The starting design was a 79-residue helical minibinder that lay against a TIGR02444 family protein from Ferrimonas, mainly through its second and third helices.

Target: MQITAEQYWQFSERVWQQHGARQTALELQDQHGLEPNLLLLALLLEQHGQFLEEGQFRLLRDAQAQWCEKMLAPYRQLRRLARNNLPTESYQQMLEVELVMEKRSQQLMLKALNHLRVQSSGDNLTACLRAQDIDPLALPGPMLEQLTHLFRSSEPDLPDTLAG

Starting design: DFDFLWASLSEAEQSRALVRVLSRVVSELERSGDPSAARRLAAAVRSFIKIMRRYFGDGRSLRSLYRRVTRFIRWLARR

Backbone model:
Amino acid sequence: MQITAEQYWQFSERVWQQHGARQTALELQDQHGLEPNLLLLALLLEQHGQFLEEGQFRLLRDAQAQWCEKMLAPYRQLRRLARNNLPTESYQQMLEVELVMEKRSQQLMLKALNHLRVQSSGDNLTACLRAQDIDPLALPGPMLEQLTHLFRSSEPDLPDTLAG
Amino acid sequence: DFDFLWASLSEAEQSRALVRVLSRVVSELERSGDPSAARRLAAAVRSFIKIMRRYFGDGRSLRSLYRRVTRFIRWLARR
């Protein structure tokens, strides 16, 4: 296994700092049923030159589907309902638990990934979207453009100051 | 740090951590004094506890929290 849970989580945090990335992922989740953690894994694999087919992404989605459907999604609904009904500290504690539940989703997918053979070429964005029954051509143009940009600009994290 | 240990916790430990957070939520609702705002969230907490019982099994702390929330919902209904 080349990807650790810590690497996956830290990568996720870096992606969410990019302008528009979190909003785009949330819109995809709300409007198209996309699991953002699967998209993040697809992107991370691509940065490592590793590619999976659509069926393999379905296996990864399935590995965490029960956890997400039975626990994480209902917890998110509860947390959203609580947003305006709790003091800030109590709401923040709910958010912290939600983040830990997201980490479990990632760990379940990494465990499943250990049993898959990766390929040296492919198209993880398309495969990942289709694994979640999302036709890339049916997405709004700006949304697909943002996703495509994320996948093309996914260089390893380098503190390089080449500008100037 | 609580966050880095969650994934290594047993199911019983995970259930207890969720009960702790939900107990705090219930305490805040009991203190709020706003029956309208509290009613919907208390019902949602009770529903989530039922989900936890199916997923983690029915432990003493979950039963205790369920009864506490049920009593609070009944108290709200009299207001």

All structures and effects described here are model predictions, plausible but untested by experiment.

On binder helix 2, Leu18, Val21 and Val25 met target Tyr75, Leu86, Met94 and Val97, while Arg24 and Glu28 hydrogen-bonded to target Ser90. On helix 3, Leu41, Phe48, Ile51, Tyr55 and Phe56 covered a largely nonpolar strip running from target Trp67 to Leu86. All mutations were in the binder, and each mutant was compared with the parent sequence, meaning the best design at that point.

In the Asp3→Glu, Val45→Ile mutant, predicted recognition of the target was poorer. Ile45, on helix 3, reached target Leu78 more fully than valine had, but loop residue Glu3 lost the contact that Asp3 made with target Val100. Neither mutation was kept.

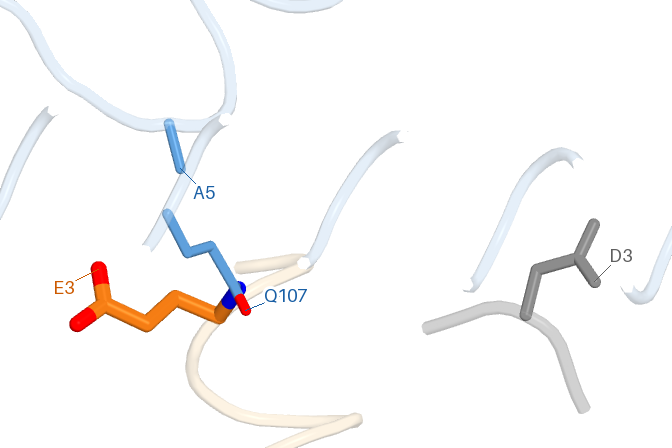
Asp3→Glu near target Ala5 and Gln107, with the old binder overlaid on the new pose, the old side chain gray, the new one orange and target residues blue. Throughout, dashed lines are the polar contacts of just the one model drawn; a bond that most other predictions lack is treated as absent in the text.

Carrying Ala7→Asn and Phe48→Glu, the binder was expected to attach much less firmly. Ala7, on helix 1, had only grazed target Gln107, whereas Phe48 had rested on target Pro74, Tyr75 and Leu78. The mutant could not be placed reliably, probably because a carboxylate is costly to bury against such a nonpolar patch.

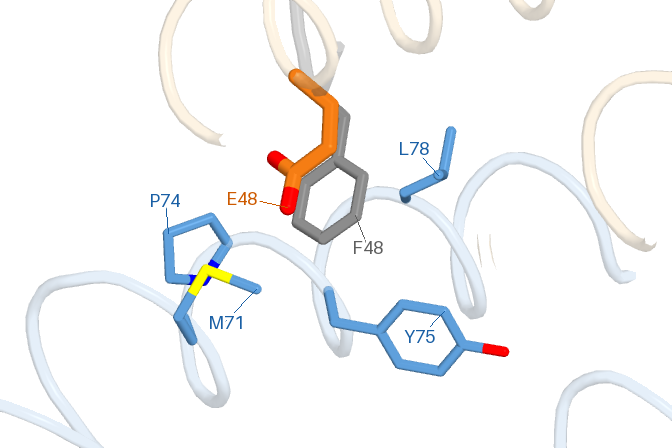
Phe48→Glu, overlaid on the parent's pose, with target Met71, Pro74, Tyr75 and Leu78.

Relative to the parent sequence, Leu41→Arg with Ile51→Thr greatly weakened the modelled association. Leu41 had nestled among target Leu81, Ala82 and Leu86, and Ile51 had touched target Pro74. No dependable complex emerged, plausibly because two hydrophobic contacts on helix 3 had become charged or polar at once.

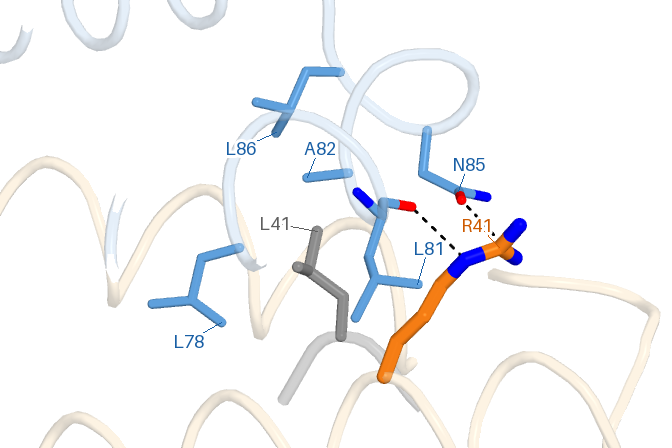
Leu41→Arg with target Leu78, Leu81, Ala82, Asn85 and Leu86.

The pairing of Phe2→Gln and Leu41→Asp was computed to be strongly unfavorable. Loop residue Phe2 had merely brushed target Val97, so the likelier cause was the short, charged aspartate facing target Leu81, Ala82 and Leu86. The mutant's position on the target was uncertain.

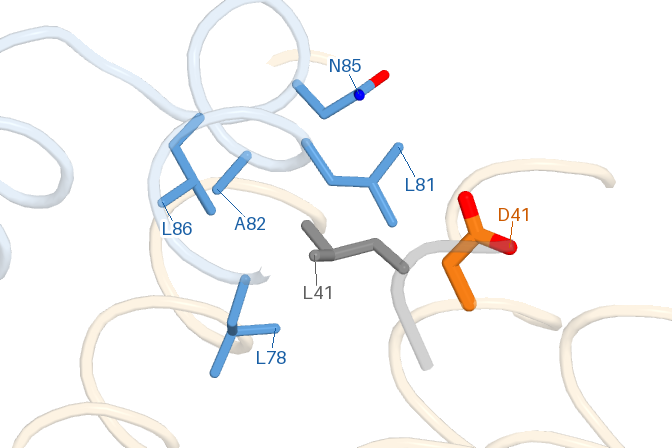
Leu41→Asp, overlaid on the parent's pose, with target Leu81, Ala82 and Leu86.

With Ala37→Leu and Phe48→Met, predicted affinity decreased sharply. Ala37, on helix 3, had lain just within reach of target Asn85, and the mutant gave no trustworthy arrangement to inspect. Methionine, though hydrophobic, may have lacked the flat face needed at target Pro74 and Tyr75, or Leu37 may have crowded the target loop.

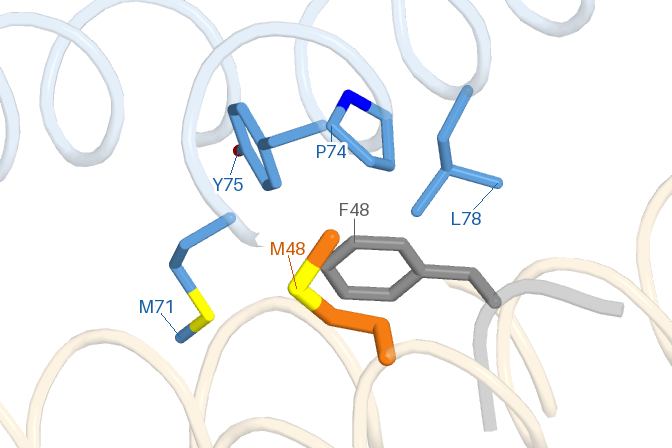
Phe48→Met with target Met71, Pro74, Tyr75 and Leu78.

Where Glu28→Leu and Ala37→Glu were made, computed affinity fell steeply. Glu28 had contacted target Pro87 and hydrogen-bonded to target Ser90; leucine, whose side chain cannot form that bond, scarcely reached either. Glu37 settled against target Asn85, and binder Asp3 left target Val100. The lost hydrogen bond probably contributed.

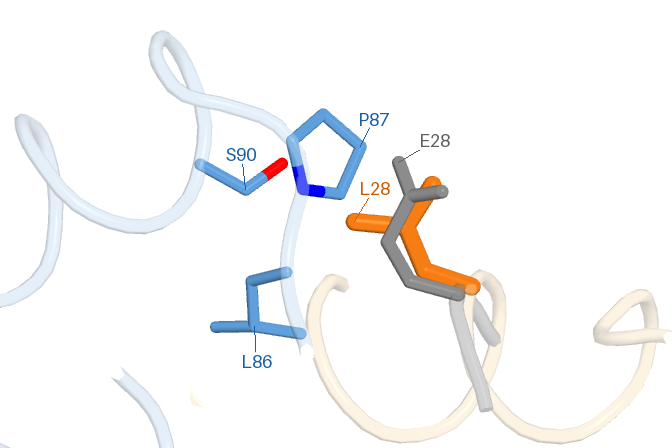
Glu28→Leu with target Leu86, Pro87 and Ser90.

In the Asp1→Ser, Tyr55→Phe mutant, predicted recognition was better. The terminal residue made no stable target contact in either form. Lacking the hydroxyl, Phe55 gave up a hydrogen bond to target Arg104, but it stayed on target Trp67 and Met71 and added Lys70. Binder Glu11 formed a salt bridge with target Arg104, perhaps compensating, while binder Phe56 gained target Trp67 and binder Asp3 lost target Val100. This mutant became the parent sequence.

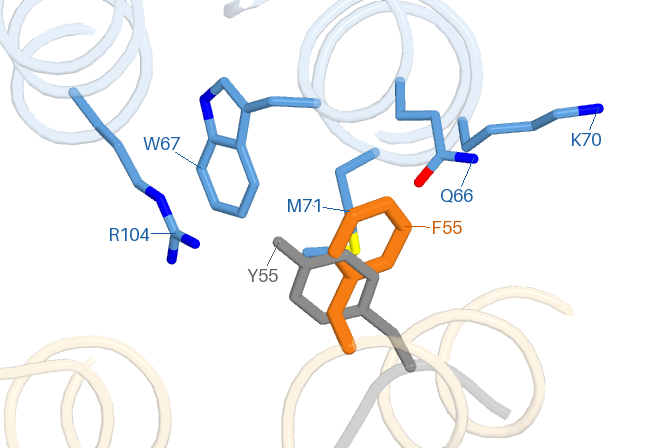
Tyr55→Phe with target Trp67, Lys70, Met71 and Arg104.

Carrying Leu9→Phe and Leu22→Val, the binder was expected to hold far less firmly. Loop position 9 traded a glancing contact with target Val100 for a fuller one with Lys103, and position 22, on helix 2, lost its slight touch on target Leu78. Binder Leu41 gained target Asn85, but binder Arg24 lost a salt bridge to target Glu89. These shifts did not clearly explain so large a drop.

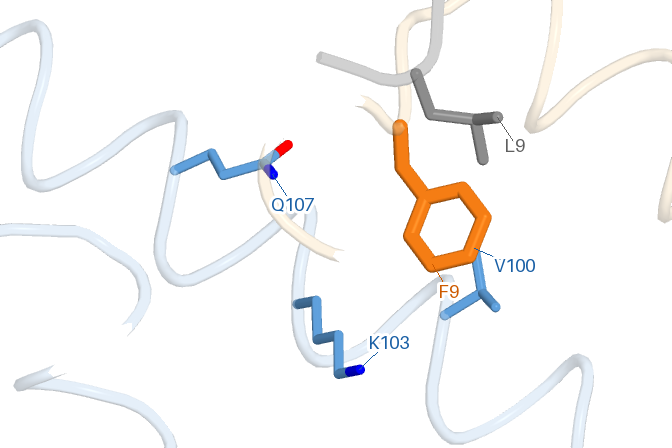
Leu9→Phe with target Val100, Lys103 and Gln107.

Relative to the parent sequence, Glu28→Met with Phe56→Trp markedly weakened the predicted association. Trp56 met target Trp67 and Met71, as phenylalanine had. Met28 kept target Pro87 but lost Leu86 and the bond to Ser90. Although binder Phe2 gained target Glu96, binder Gln14 and Arg24 lost hydrogen bonds to target Arg104 and Ser90, and binder Leu18 left target Tyr75, suggesting a loosened helix 2.

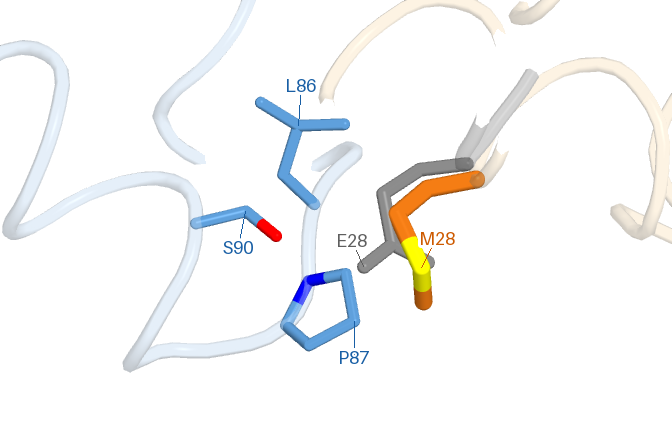
Glu28→Met with target Leu86, Pro87 and Ser90.

Together, Arg40→Tyr and Leu41→Trp were modelled as highly unfavorable. On helix 3, Arg40 had skimmed target Leu81, and Leu41 had fitted against target Leu81 and Ala82. No reliable binding mode was found, possibly because the indole was too bulky for a site that suited leucine.

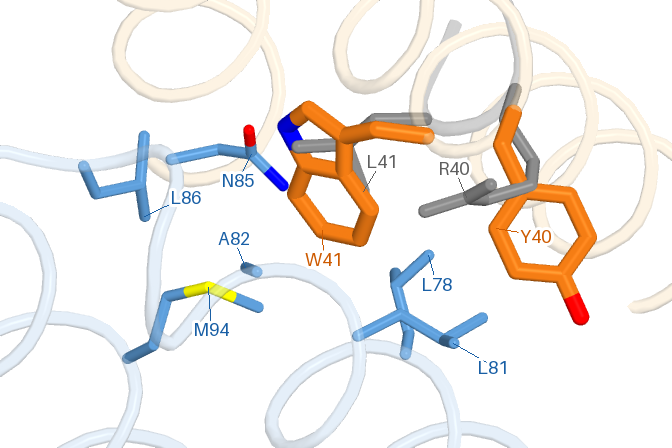
Leu41→Trp and Arg40→Tyr with target Leu81, Ala82, Leu86 and Met94.

With Leu18→Ala and Ala44→Ile, predicted affinity decreased greatly. Leu18 had leaned on target Tyr75 and Val97, while Ala44, on helix 3, lightly touched target Leu78 and Leu81. The mutant's placement was unresolved; one mutation may have opened a cavity, and the other may have pushed the helices apart.

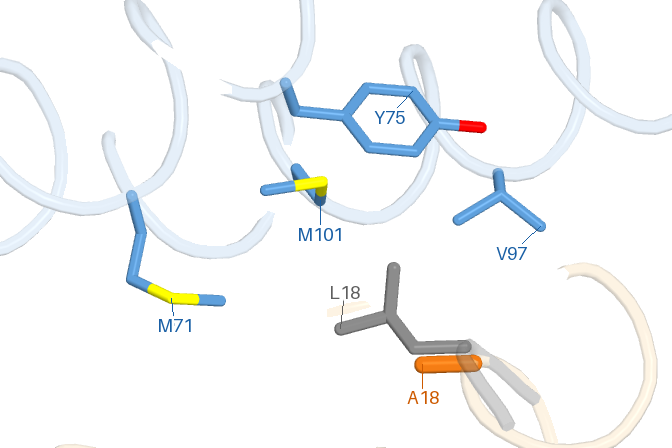
Leu18→Ala, overlaid on the parent's pose, with target Met71, Tyr75, Val97 and Met101.

Where Trp6→Val and Glu28→Asp were made, computed affinity climbed. On helix 1, Val6 gave up the tryptophan's contacts with target Val100 and Lys103. Asp28 retained target Pro87 and the hydrogen bond to Ser90 but left target Leu86, which binder Leu41 now contacted. The shorter acid may have fitted this loop better, although it was not tested alone. Both mutations were carried forward.

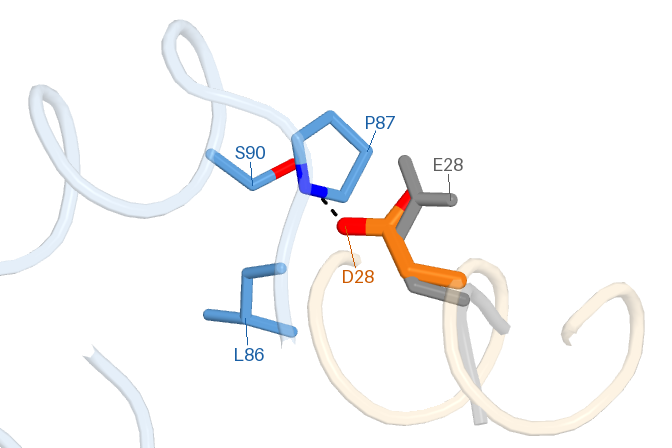
Glu28→Asp with target Leu86, Pro87 and Ser90.

In the Ala17→Leu, Ile51→Leu mutant, modelled recognition improved. Ala17, on helix 2, had hardly reached target Val97, whereas leucine covered both Val97 and Val100. Leu51 remained on target Pro74, and binder Met52 gained target Met71. Burial of more nonpolar surface was a likely reason, and both mutations entered the parent sequence.

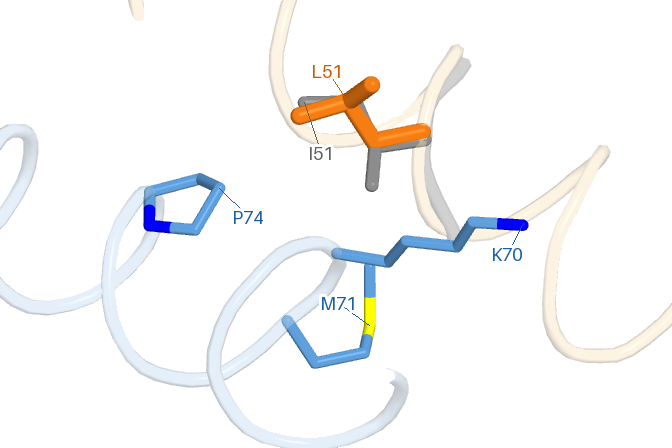
Ile51→Leu with target Lys70, Met71 and Pro74.

Carrying Val21→Leu and Val25→Arg, the binder was predicted to attach much more weakly. Val21 had sat against target Gln93, Met94 and Val97, and Val25 against target Leu86 and Met94. No credible complex was obtained, suggesting that this face of helix 2 could not accept the added bulk or charge.

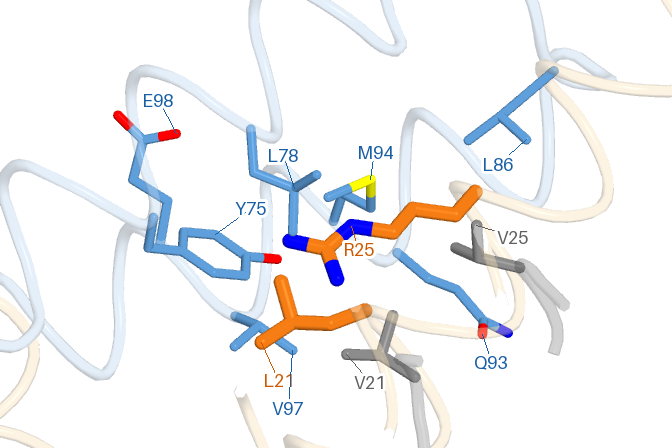
Val25→Arg and Val21→Leu, overlaid on the parent's pose, with target Leu86, Gln93, Met94 and Val97.

Relative to the parent sequence, Asp3→Thr with Val25→Arg severely weakened the computed association. Asp3 had no lasting target contact in the parent, and the mutant again lacked a well-defined position. The shared arginine, directed at hydrophobic target Leu86 and Met94, was the probable cause in both cases.

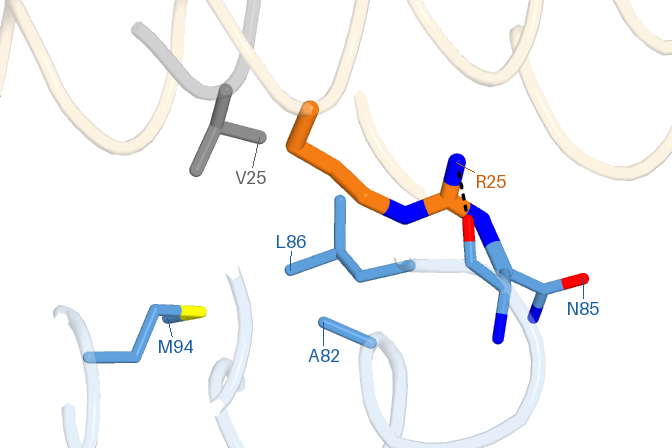
Val25→Arg with target Ala82, Asn85, Leu86 and Met94.

The combination of Asp3→Thr and Asp58→Arg was predicted to be very unfavorable. Thr3 picked up target Leu99 and Val100, while loop position 58 made no consistent target contact before or after. Binder Gln14 lost target Trp67 and Arg104, and binder Leu17 lost target Val100. The N-terminal loop may have competed with helix 2, though an effect of the charge reversal could not be excluded.

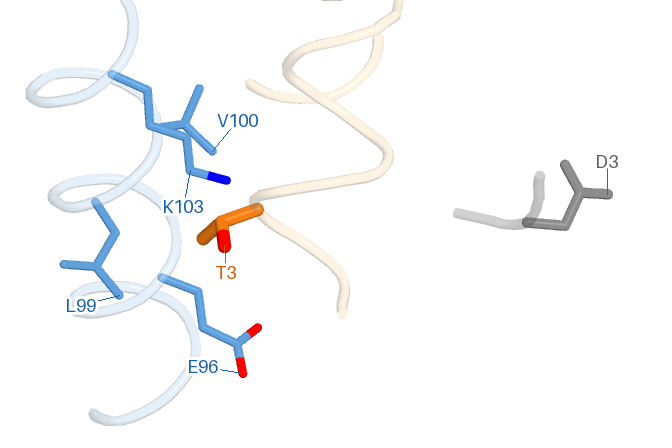
Asp3→Thr, with the old binder overlaid on the new pose, near target Glu96, Leu99, Val100 and Lys103.

With Glu11→Pro and Leu62→Ser, predicted affinity roughly matched that of the parent sequence. Proline removed the salt bridge from helix 2 to target Arg104, and binder Met52 lost target Met71. Position 62, on helix 4, had no regular target partner in either form. The salt bridge thus appeared dispensable here, but the parent sequence was retained.

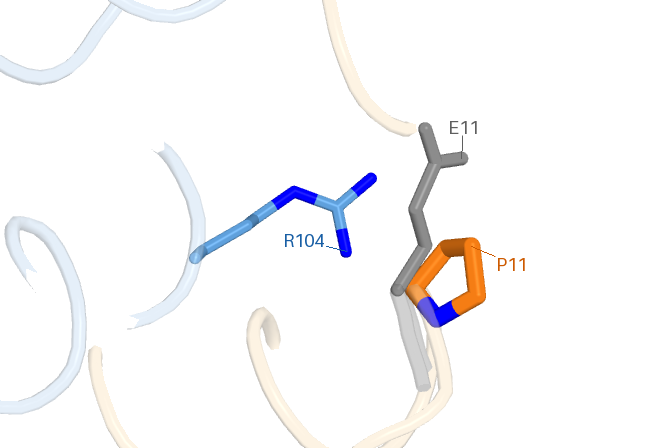
Glu11→Pro with target Arg104.

The best design combined Asp1→Ser, Trp6→Val, Ala17→Leu, Glu28→Asp, Ile51→Leu and Tyr55→Phe. It was predicted to bind far better than the starting design, with a confidently modelled interface.

Final design: SFDFLVASLSEAEQSRLLVRVLSRVVSDLERSGDPSAARRLAAAVRSFIKLMRRFFGDGRSLRSLYRRVTRFIRWLARR

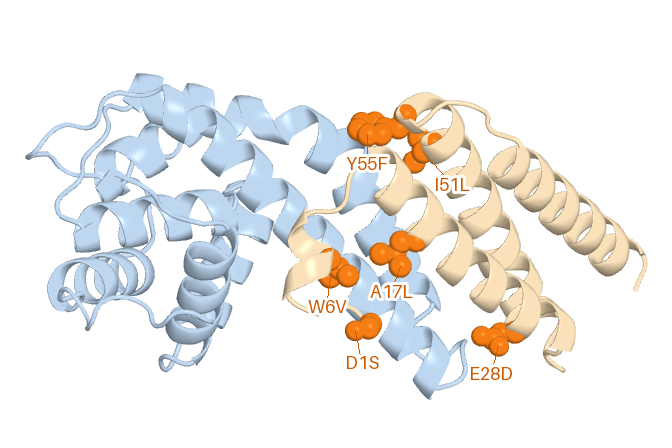
The whole final complex, with the target pale blue, the binder pale orange and side chains that differ from the start as orange spheres.

Because mutations came in pairs, preferences at single positions remained inferences. The predictions favored a closely fitted hydrophobic face on two binder helices. On helix 3, this meant leucine at 41 against target Leu81, Ala82 and Leu86, phenylalanine at 48 over target Pro74, Tyr75 and Leu78, leucine at 51, and phenylalanines at 55 and 56 beside target Trp67 and Met71. On helix 2, it meant leucines at 17 and 18 and compact valines at 21 and 25, around target Met94 and Val97. At the rim, they favored an acid at binder position 28, aspartate in the best design, which joined binder Arg24 in hydrogen-bonding to target Ser90. Within the binder, they disfavored charge at 25, 41 or 48, extra bulk at 41, loss of the ring at 48, truncation at 18 and nonpolar side chains at 28.